Client: My starting design is a nanobody against a Muribaculum intestinale protein containing a glycoside hydrolase family 20 zincin-like fold domain.

Target: MQGQITLVRDGKPQSRIVVNSDSPVDRRAADLLQDFVGRISDAKLPVVESKKLKKGDVVIGQGSTEGLTEDGFRLADGDGILYISSGGDKGTFNGVVQLLEDYLGVQYYAADAEDESLQFIVYNHF

Nanobody: QVQLVESGGGLVQVGGSLRLSCVVSGSISNLFLIGWYRQAPGKRREMVADILVKNLIFYAGSVKGRFTISRDNAKKTSYLQMNNVKPEDTGVYYCRLYSPYDYWGQGTQVTVSS

This is the structural model for those sequences.
């Protein structure tokens, strides 16, 4: 399944970063995502706790972990919500690094832009 | 356990050059994502330069064109080449490993004098 999520449009945040766990790794992953999207696009994605998810959310530490190894992670779309999940305790951070790699690959080669969209394919690191 | 050790700090004259090194030891992931930060007296620690995935490099505006960050992935070492230094570059320079457990070095003092 392919998904598309827009992090920033017209210089304006389009996503929330949702962390409902108290995992320090999940929080660090959220901080990394917020920091680097901010450096690239000058938009600050809010980091929130919310049991009520909505389209555009990037949810760190939730989602299927089926088949993942201890170091594995998954980026998966569910109805316009991006889930970043981990087989062990590190995968959400590594999943965010992968998301940023995909994001940077699109934006850096497409020149400076205030409107940034990311299209991704469901990724598993088993 | 992971340790970061900065070296190369010291006294440098305005307009001069200095090269800092950060050696990372211990078990780390395949991704060597490293940054340099600095803290002047009475100020917050600020980012100076980062080297991230795909050799993507960011510089603080105040150092762009004067400082150059590099890394040697095989040696797990990052370098910060500081050229044309200014008094405002004075501070303690820290390296940071971007990883799930967020590691910092203990810092190395750089003092720019006239």

How does it sit?

Consultant: Mostly against helices. Numbering runs sequentially along each chain, without an antibody scheme. In CDR1, L31 and L33 rest on target V97. In CDR2, L52 and F58 cover target F36, D50 forms a salt bridge with target R39, and V53 and K54 lie against target E101. In CDR3, P100 nestles against target V25, K90 and F93, its backbone hydrogen-bonding to target R28. All structures and effects on binding here come from prediction, not measurement.

Client: Does K54Y/F58Y weaken binding?

Consultant: Yes, it is predicted to. Y54 keeps target E101 and adds L104, but Y58 holds only target R39, letting go of F36 and I40. A hydroxyl may suit that greasy patch poorly, though losing the lysine's charge could also matter.

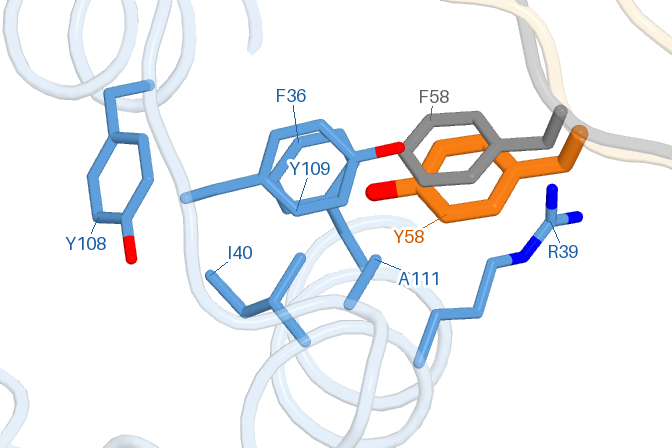
F58Y near target F36, R39, I40 and Y108, with the old side chain gray, the new one orange and target residues blue. Only one of the repeated predictions is pictured each time, with dashes for its possible hydrogen bonds; the text counts only contacts that most of the models share.

Client: Assess whether V53H/P100V damages binding.

Consultant: It doesn't; predicted binding improves greatly, and this mutant becomes the current lead. H53 makes a backbone hydrogen bond to target E101, while V100 keeps the proline's contacts. In CDR1, N30 and L31 gain hydrogen bonds to target N94, and N30 to the backbone of target K90. The loops may be settling better, but neither swap can claim that alone.

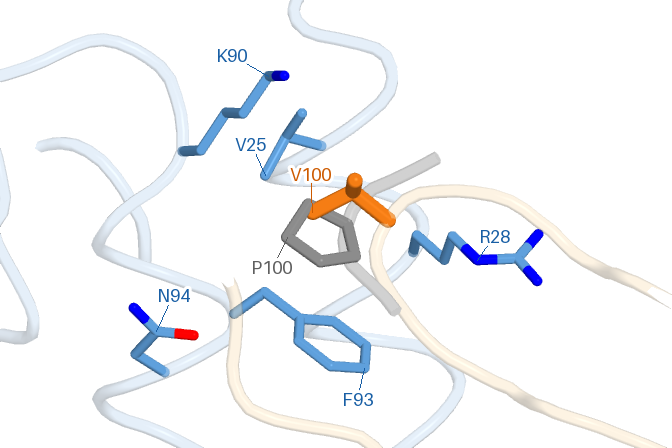
P100V among target V25, R28, K90, F93 and N94.

Client: Is H53V/I57E bad news for binding?

Consultant: Yes, very bad news in the model. Restoring valine removes position 53's hydrogen bond to target E101, and E57 loses the backbone bond I57 makes to target Y109. The new CDR1 bonds vanish too, suggesting a disturbance beyond CDR2.

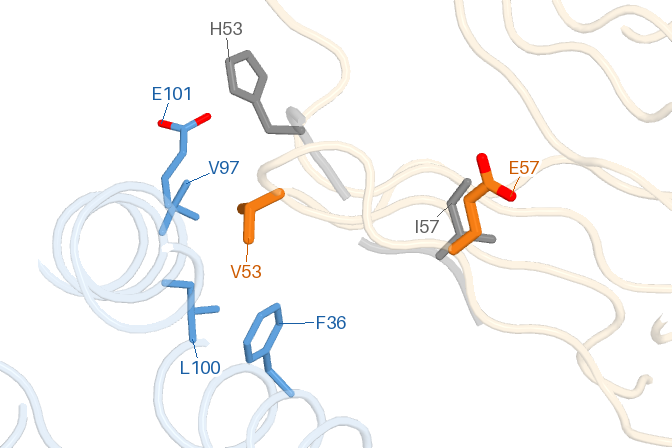
H53V/I57E, with the old binder laid onto the new pose, near target F36, V97, L100 and E101.

Client: How does predicted affinity change with L31F/H53V?

Consultant: It falls. F31 still touches target N94 and V97, but the hydrogen bonds from binder positions 30, 31 and 53 disappear. Both mutants that restore V53 lose ground, which hints that histidine helps in this lead, though each carries another swap.

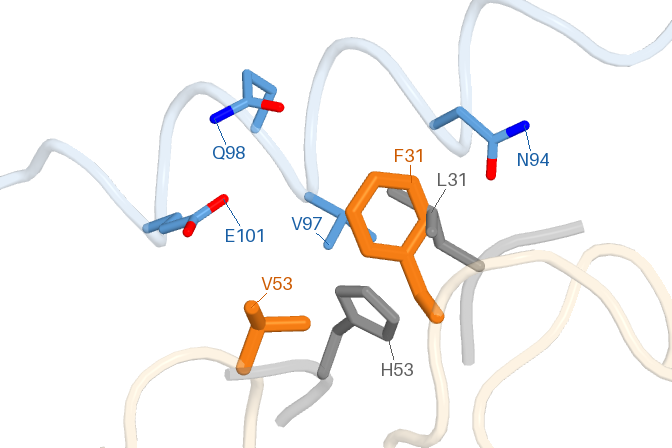
L31F/H53V beside target N94, V97, Q98 and E101.

Client: Tag L52F/K54R as better, worse or tie.

Consultant: A predicted tie, so the current lead stays. The larger F52 adds target V97 to the leucine's partners, F36, L100 and E101. R54 preserves the lysine's salt bridge to target D102. CDR1 loses its hydrogen bonds, however, perhaps offsetting the extra packing.

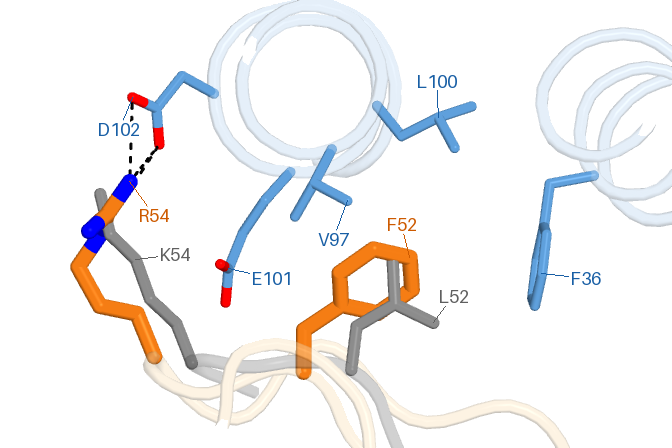
L52F/K54R against target F36, V97, L100, E101 and D102.

Client: Does S99F/V100M weaken binding?

Consultant: Yes, sharply, by prediction. F99 retains the backbone bond to target R28, but M100 loses its own, along with contact with target F93. The CDR1 hydrogen bonds also go. This stretch of CDR3 may need compact side chains to sit closely.

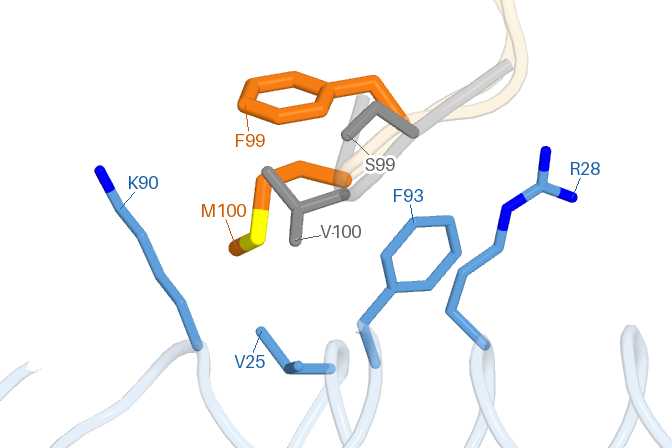
S99F/V100M near target V25, R28, K90 and F93.

Client: Assess whether L31N/F58L damages binding.

Consultant: It does; modelled binding suffers badly. Small, polar N31 leaves target N94 and V97, and L58 no longer reaches target I40. Binder Y37 gains a hydrogen bond to target R39, but that apparently cannot make up for thinner hydrophobic contact at both sites.

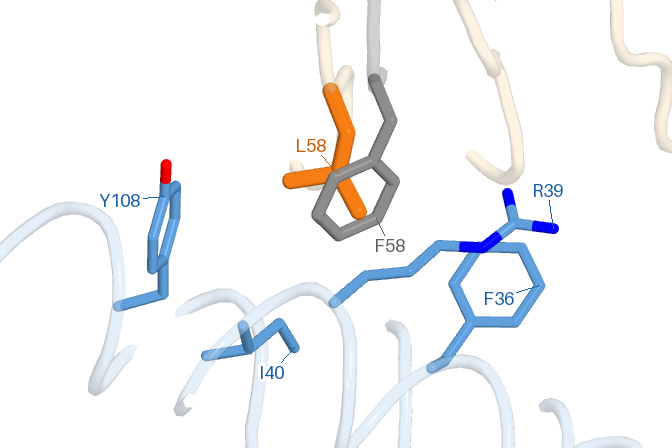
F58L beside target F36, R39, I40 and Y108.

Client: Is N30Q/F58V/Y101E bad news?

Consultant: Yes, the prediction is worse. Q30 still touches target K90 but loses the asparagine's hydrogen bonds to K90 and N94. V58 falls short of target I40 and Y108. Binder E101 gains a backbone bond to target R28, where the tyrosine only brushes it, but the losses seem to dominate.

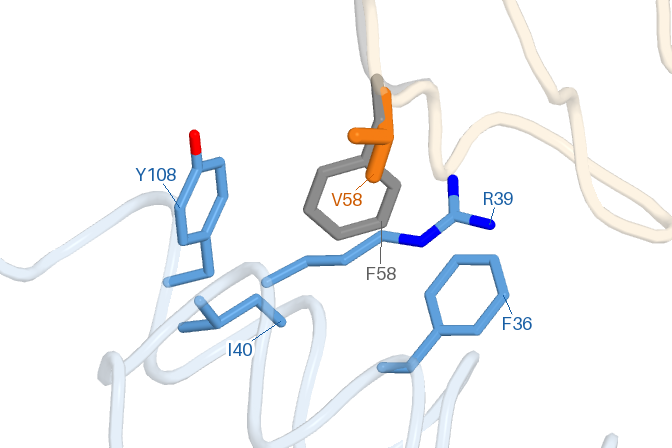
F58V facing target F36, R39, I40 and Y108.

Client: What does L31F/L52F do to predicted affinity?

Consultant: It rises, making this the current lead. F52 again extends to target V97, and binder F32 joins it there, while M47 meets target R39 and D50 meets target F36. F31 itself has no steady contact, and some hydrogen bonds go, including that of H53. Fuller hydrophobic packing is a plausible cause, but neither swap wins in its earlier pairing, so the combination may matter.

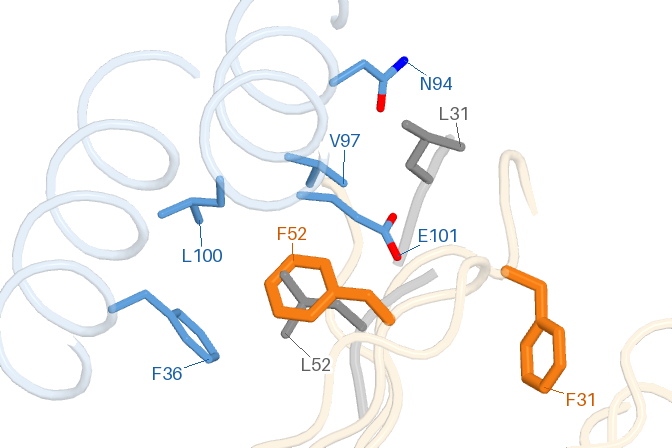
L31F/L52F near target F36, N94, V97, L100 and E101.

Client: Better, worse or tie for F52L/K54L?

Consultant: Much worse, as computed. L52 keeps only target L100, and L54 gives up target E101 and the salt bridge to D102. Leucine serves at 52 in earlier designs, so I suspect the lost positive charge beside those acids, although the swaps aren't separated.

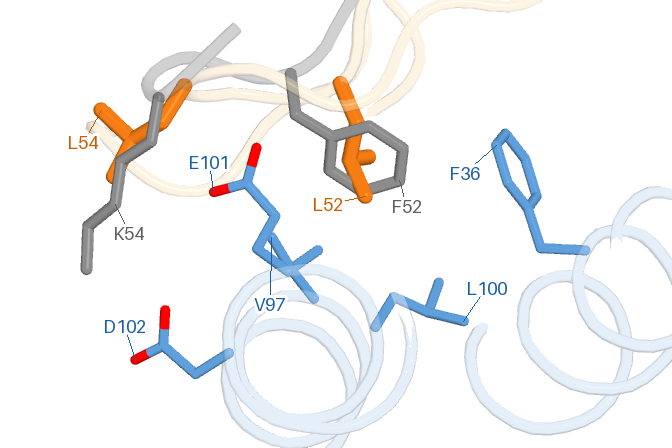
F52L/K54L near target F36, V97, L100, E101 and D102.

Client: Does K54R/I57E/Y98E weaken binding?

Consultant: In the model, yes. R54 keeps the salt bridge to target D102, and E57 keeps the backbone bond to target Y109. E98 merely grazes target R28, L32 and F93, where the tyrosine leans on L32. Binder F31 gains packing, while N30, F32 and N55 lose contacts. These changes don't single out a cause.

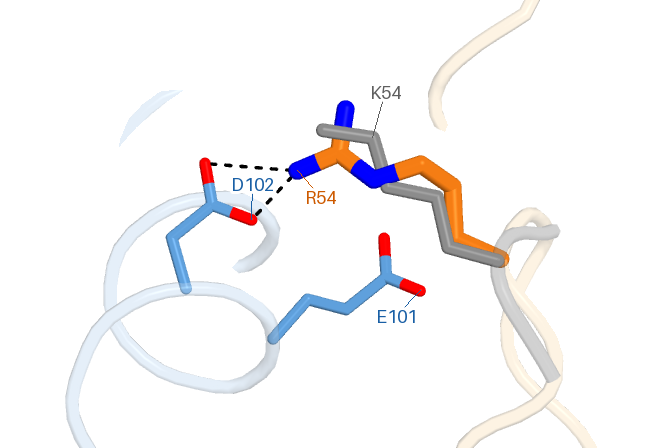
K54R beside target E101 and D102.

Client: Assess whether I57R/F58Y damages binding.

Consultant: It does; expected binding drops. R57 maintains the backbone bond to target Y109, but binder N55 loses its own. Y58 keeps target F36, I40 and Y108 while leaving R39. Tyrosine at 58 again covers less of the patch than phenylalanine, though the arginine may share responsibility.

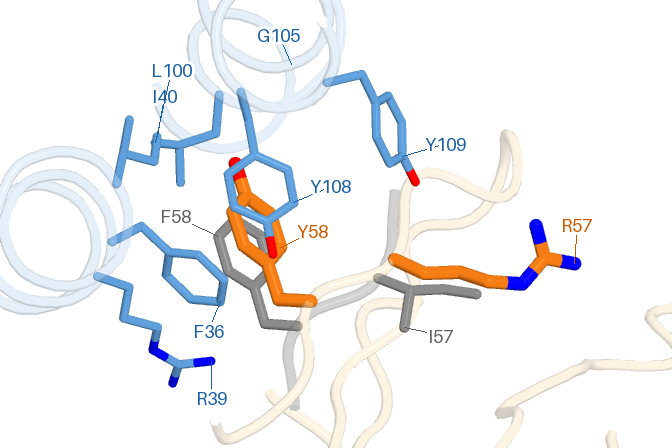
F58Y/I57R near target F36, R39, I40, Y108 and Y109.

Client: Is K54R/S99T bad news?

Consultant: No, neither good nor bad in the predictions, and the current lead stands. R54 reproduces the lysine's contacts with target E101 and D102, and T99 keeps the serine's backbone bond to target R28. Both swaps are conservative, preserving positive charge at one site and a small hydroxyl-bearing residue at the other.

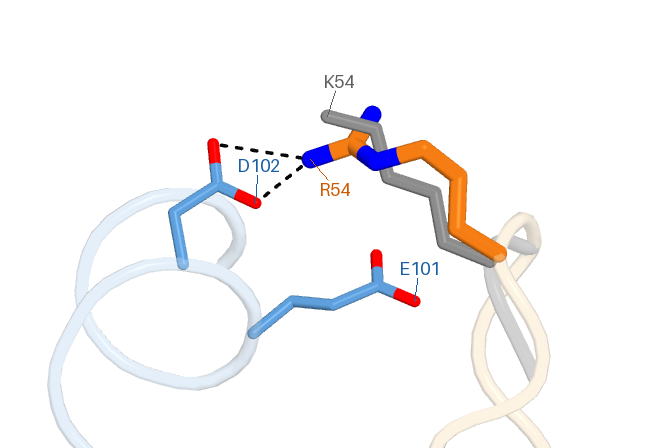
K54R next to target E101 and D102.

Client: Describe the change in predicted affinity from L33G/I57L.

Consultant: It falls steeply. Glycine removes the side chain that rests on target F36, and L57 loses the backbone bond to target Y109. The pose shifts, with binder F32 moving onto target L32, F36 and L100. Perhaps it fills the gap left at 33, at the expense of CDR2's fit.

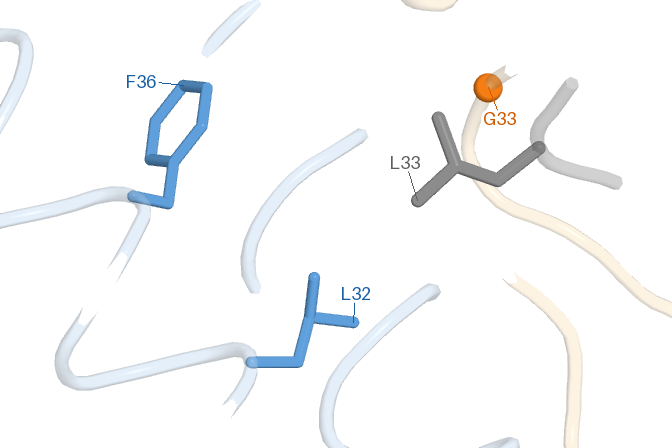
L33G near target L32 and F36.

Client: How would you tag N55K/I57M/F58Q?

Consultant: Far worse, by prediction. K55 keeps the backbone bond to target E101, but both 55 and 57 lose theirs to target Y109. Polar Q58 only skims target F36 and R39, abandoning I40 and Y108. Losing the ring and those bonds together probably loosens this side of CDR2.

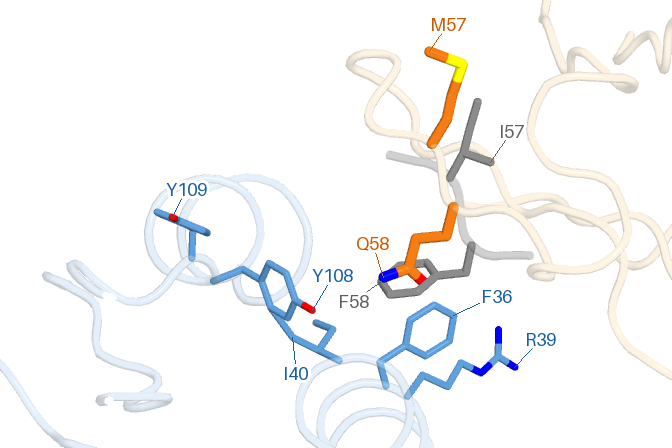
F58Q/I57M near target F36, R39, I40, Y108 and Y109.

Client: Does S29F/L56P weaken binding?

Consultant: Yes, it is expected to. F29 gains packing against target D71, K90 and N94, but P56 loses the leucine's contact with target Y109. A backbone bond to target E101 passes from binder N55 to H53. Proline's rigid backbone may distort the loop, though a cost from F29 can't be excluded.

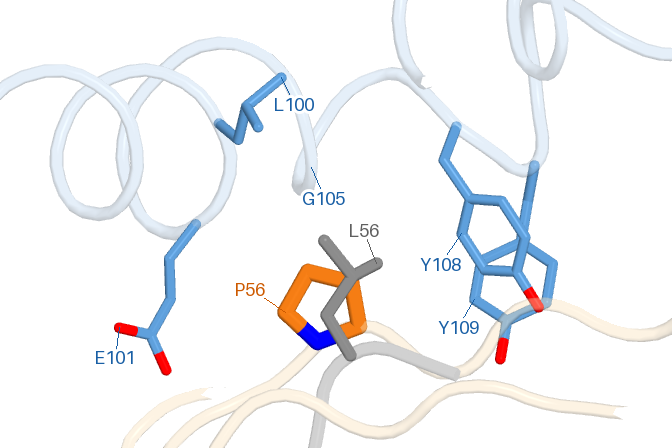
L56P beside target L100, E101, G105, Y108 and Y109.

Client: Assess whether F32N/K54R/Y98E damages binding.

Consultant: It doesn't; predicted binding improves, and this becomes the current lead. R54 now forms salt bridges with both target E101 and D102. N32 hardly touches target V97, while F31 settles against target F73, N94 and V97. E98 stays marginal, and N30 and N55 lose hydrogen bonds. The losing K54R/I57E/Y98E mutant shows the same F31 packing, so that alone can't explain the gain. Keeping I57, introducing N32, or both must make the difference.

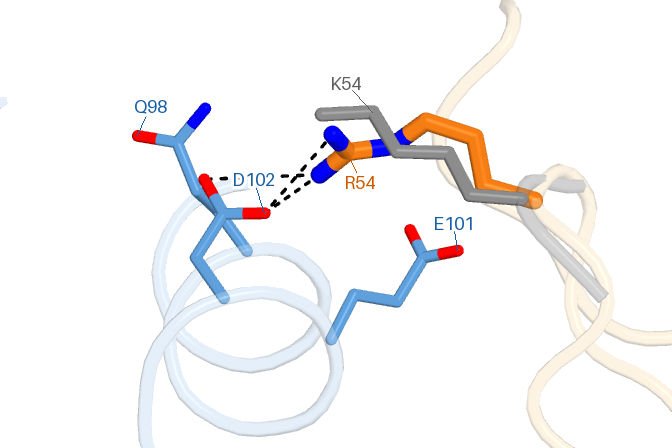
K54R near target Q98, E101 and D102.

Client: Which design comes out best overall?

Consultant: That one, carrying L31F/F32N/L52F/V53H/K54R/Y98E/P100V. It is predicted to bind far better than the start, with a confidently modelled interface.

Final sequence: QVQLVESGGGLVQVGGSLRLSCVVSGSISNFNLIGWYRQAPGKRREMVADIFHRNLIFYAGSVKGRFTISRDNAKKTSYLQMNNVKPEDTGVYYCRLESVYDYWGQGTQVTVSS

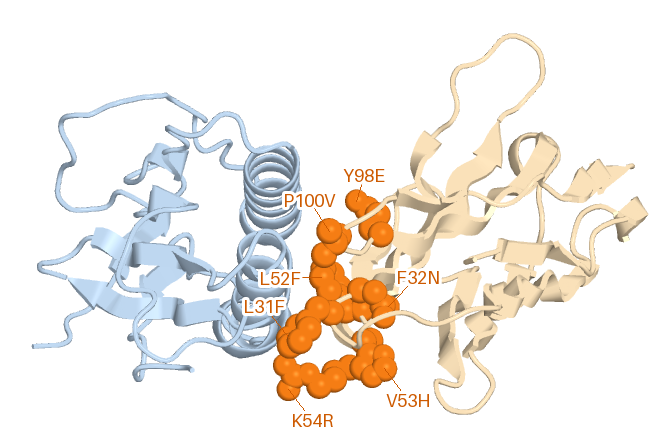
The whole final complex, with the target pale blue, the binder pale orange and side chains that differ from the start as orange spheres.

Client: What does this target want from a binder?

Consultant: The predictions favor a hydrophobic center around target F36, covered by binder L33, F52 and F58. F52 also reaches target V97 and L100, F58 spans target R39, I40 and Y108, and F31 covers target F73 and V97 nearby.

Around that center they favor matched charges: lysine or arginine at binder 54 for target E101 and D102, binder D50 for target R39, and binder D102 for target R28. Binder R96 remains close to R28, a possible repulsion that no mutant tests.

They also favor compact residues at binder 99 and 100, whose backbones bond to target R28, and L56 and I57 along target Y109. H53 appears helpful, although it has no steady contact in the final model.

Mutants fare worse when they replace F58 or I57, remove the charge at 54, enlarge 99 and 100 together, or put glycine at 33 or proline at 56. Every mutant combines swaps, so these are patterns to avoid rather than verdicts on single residues.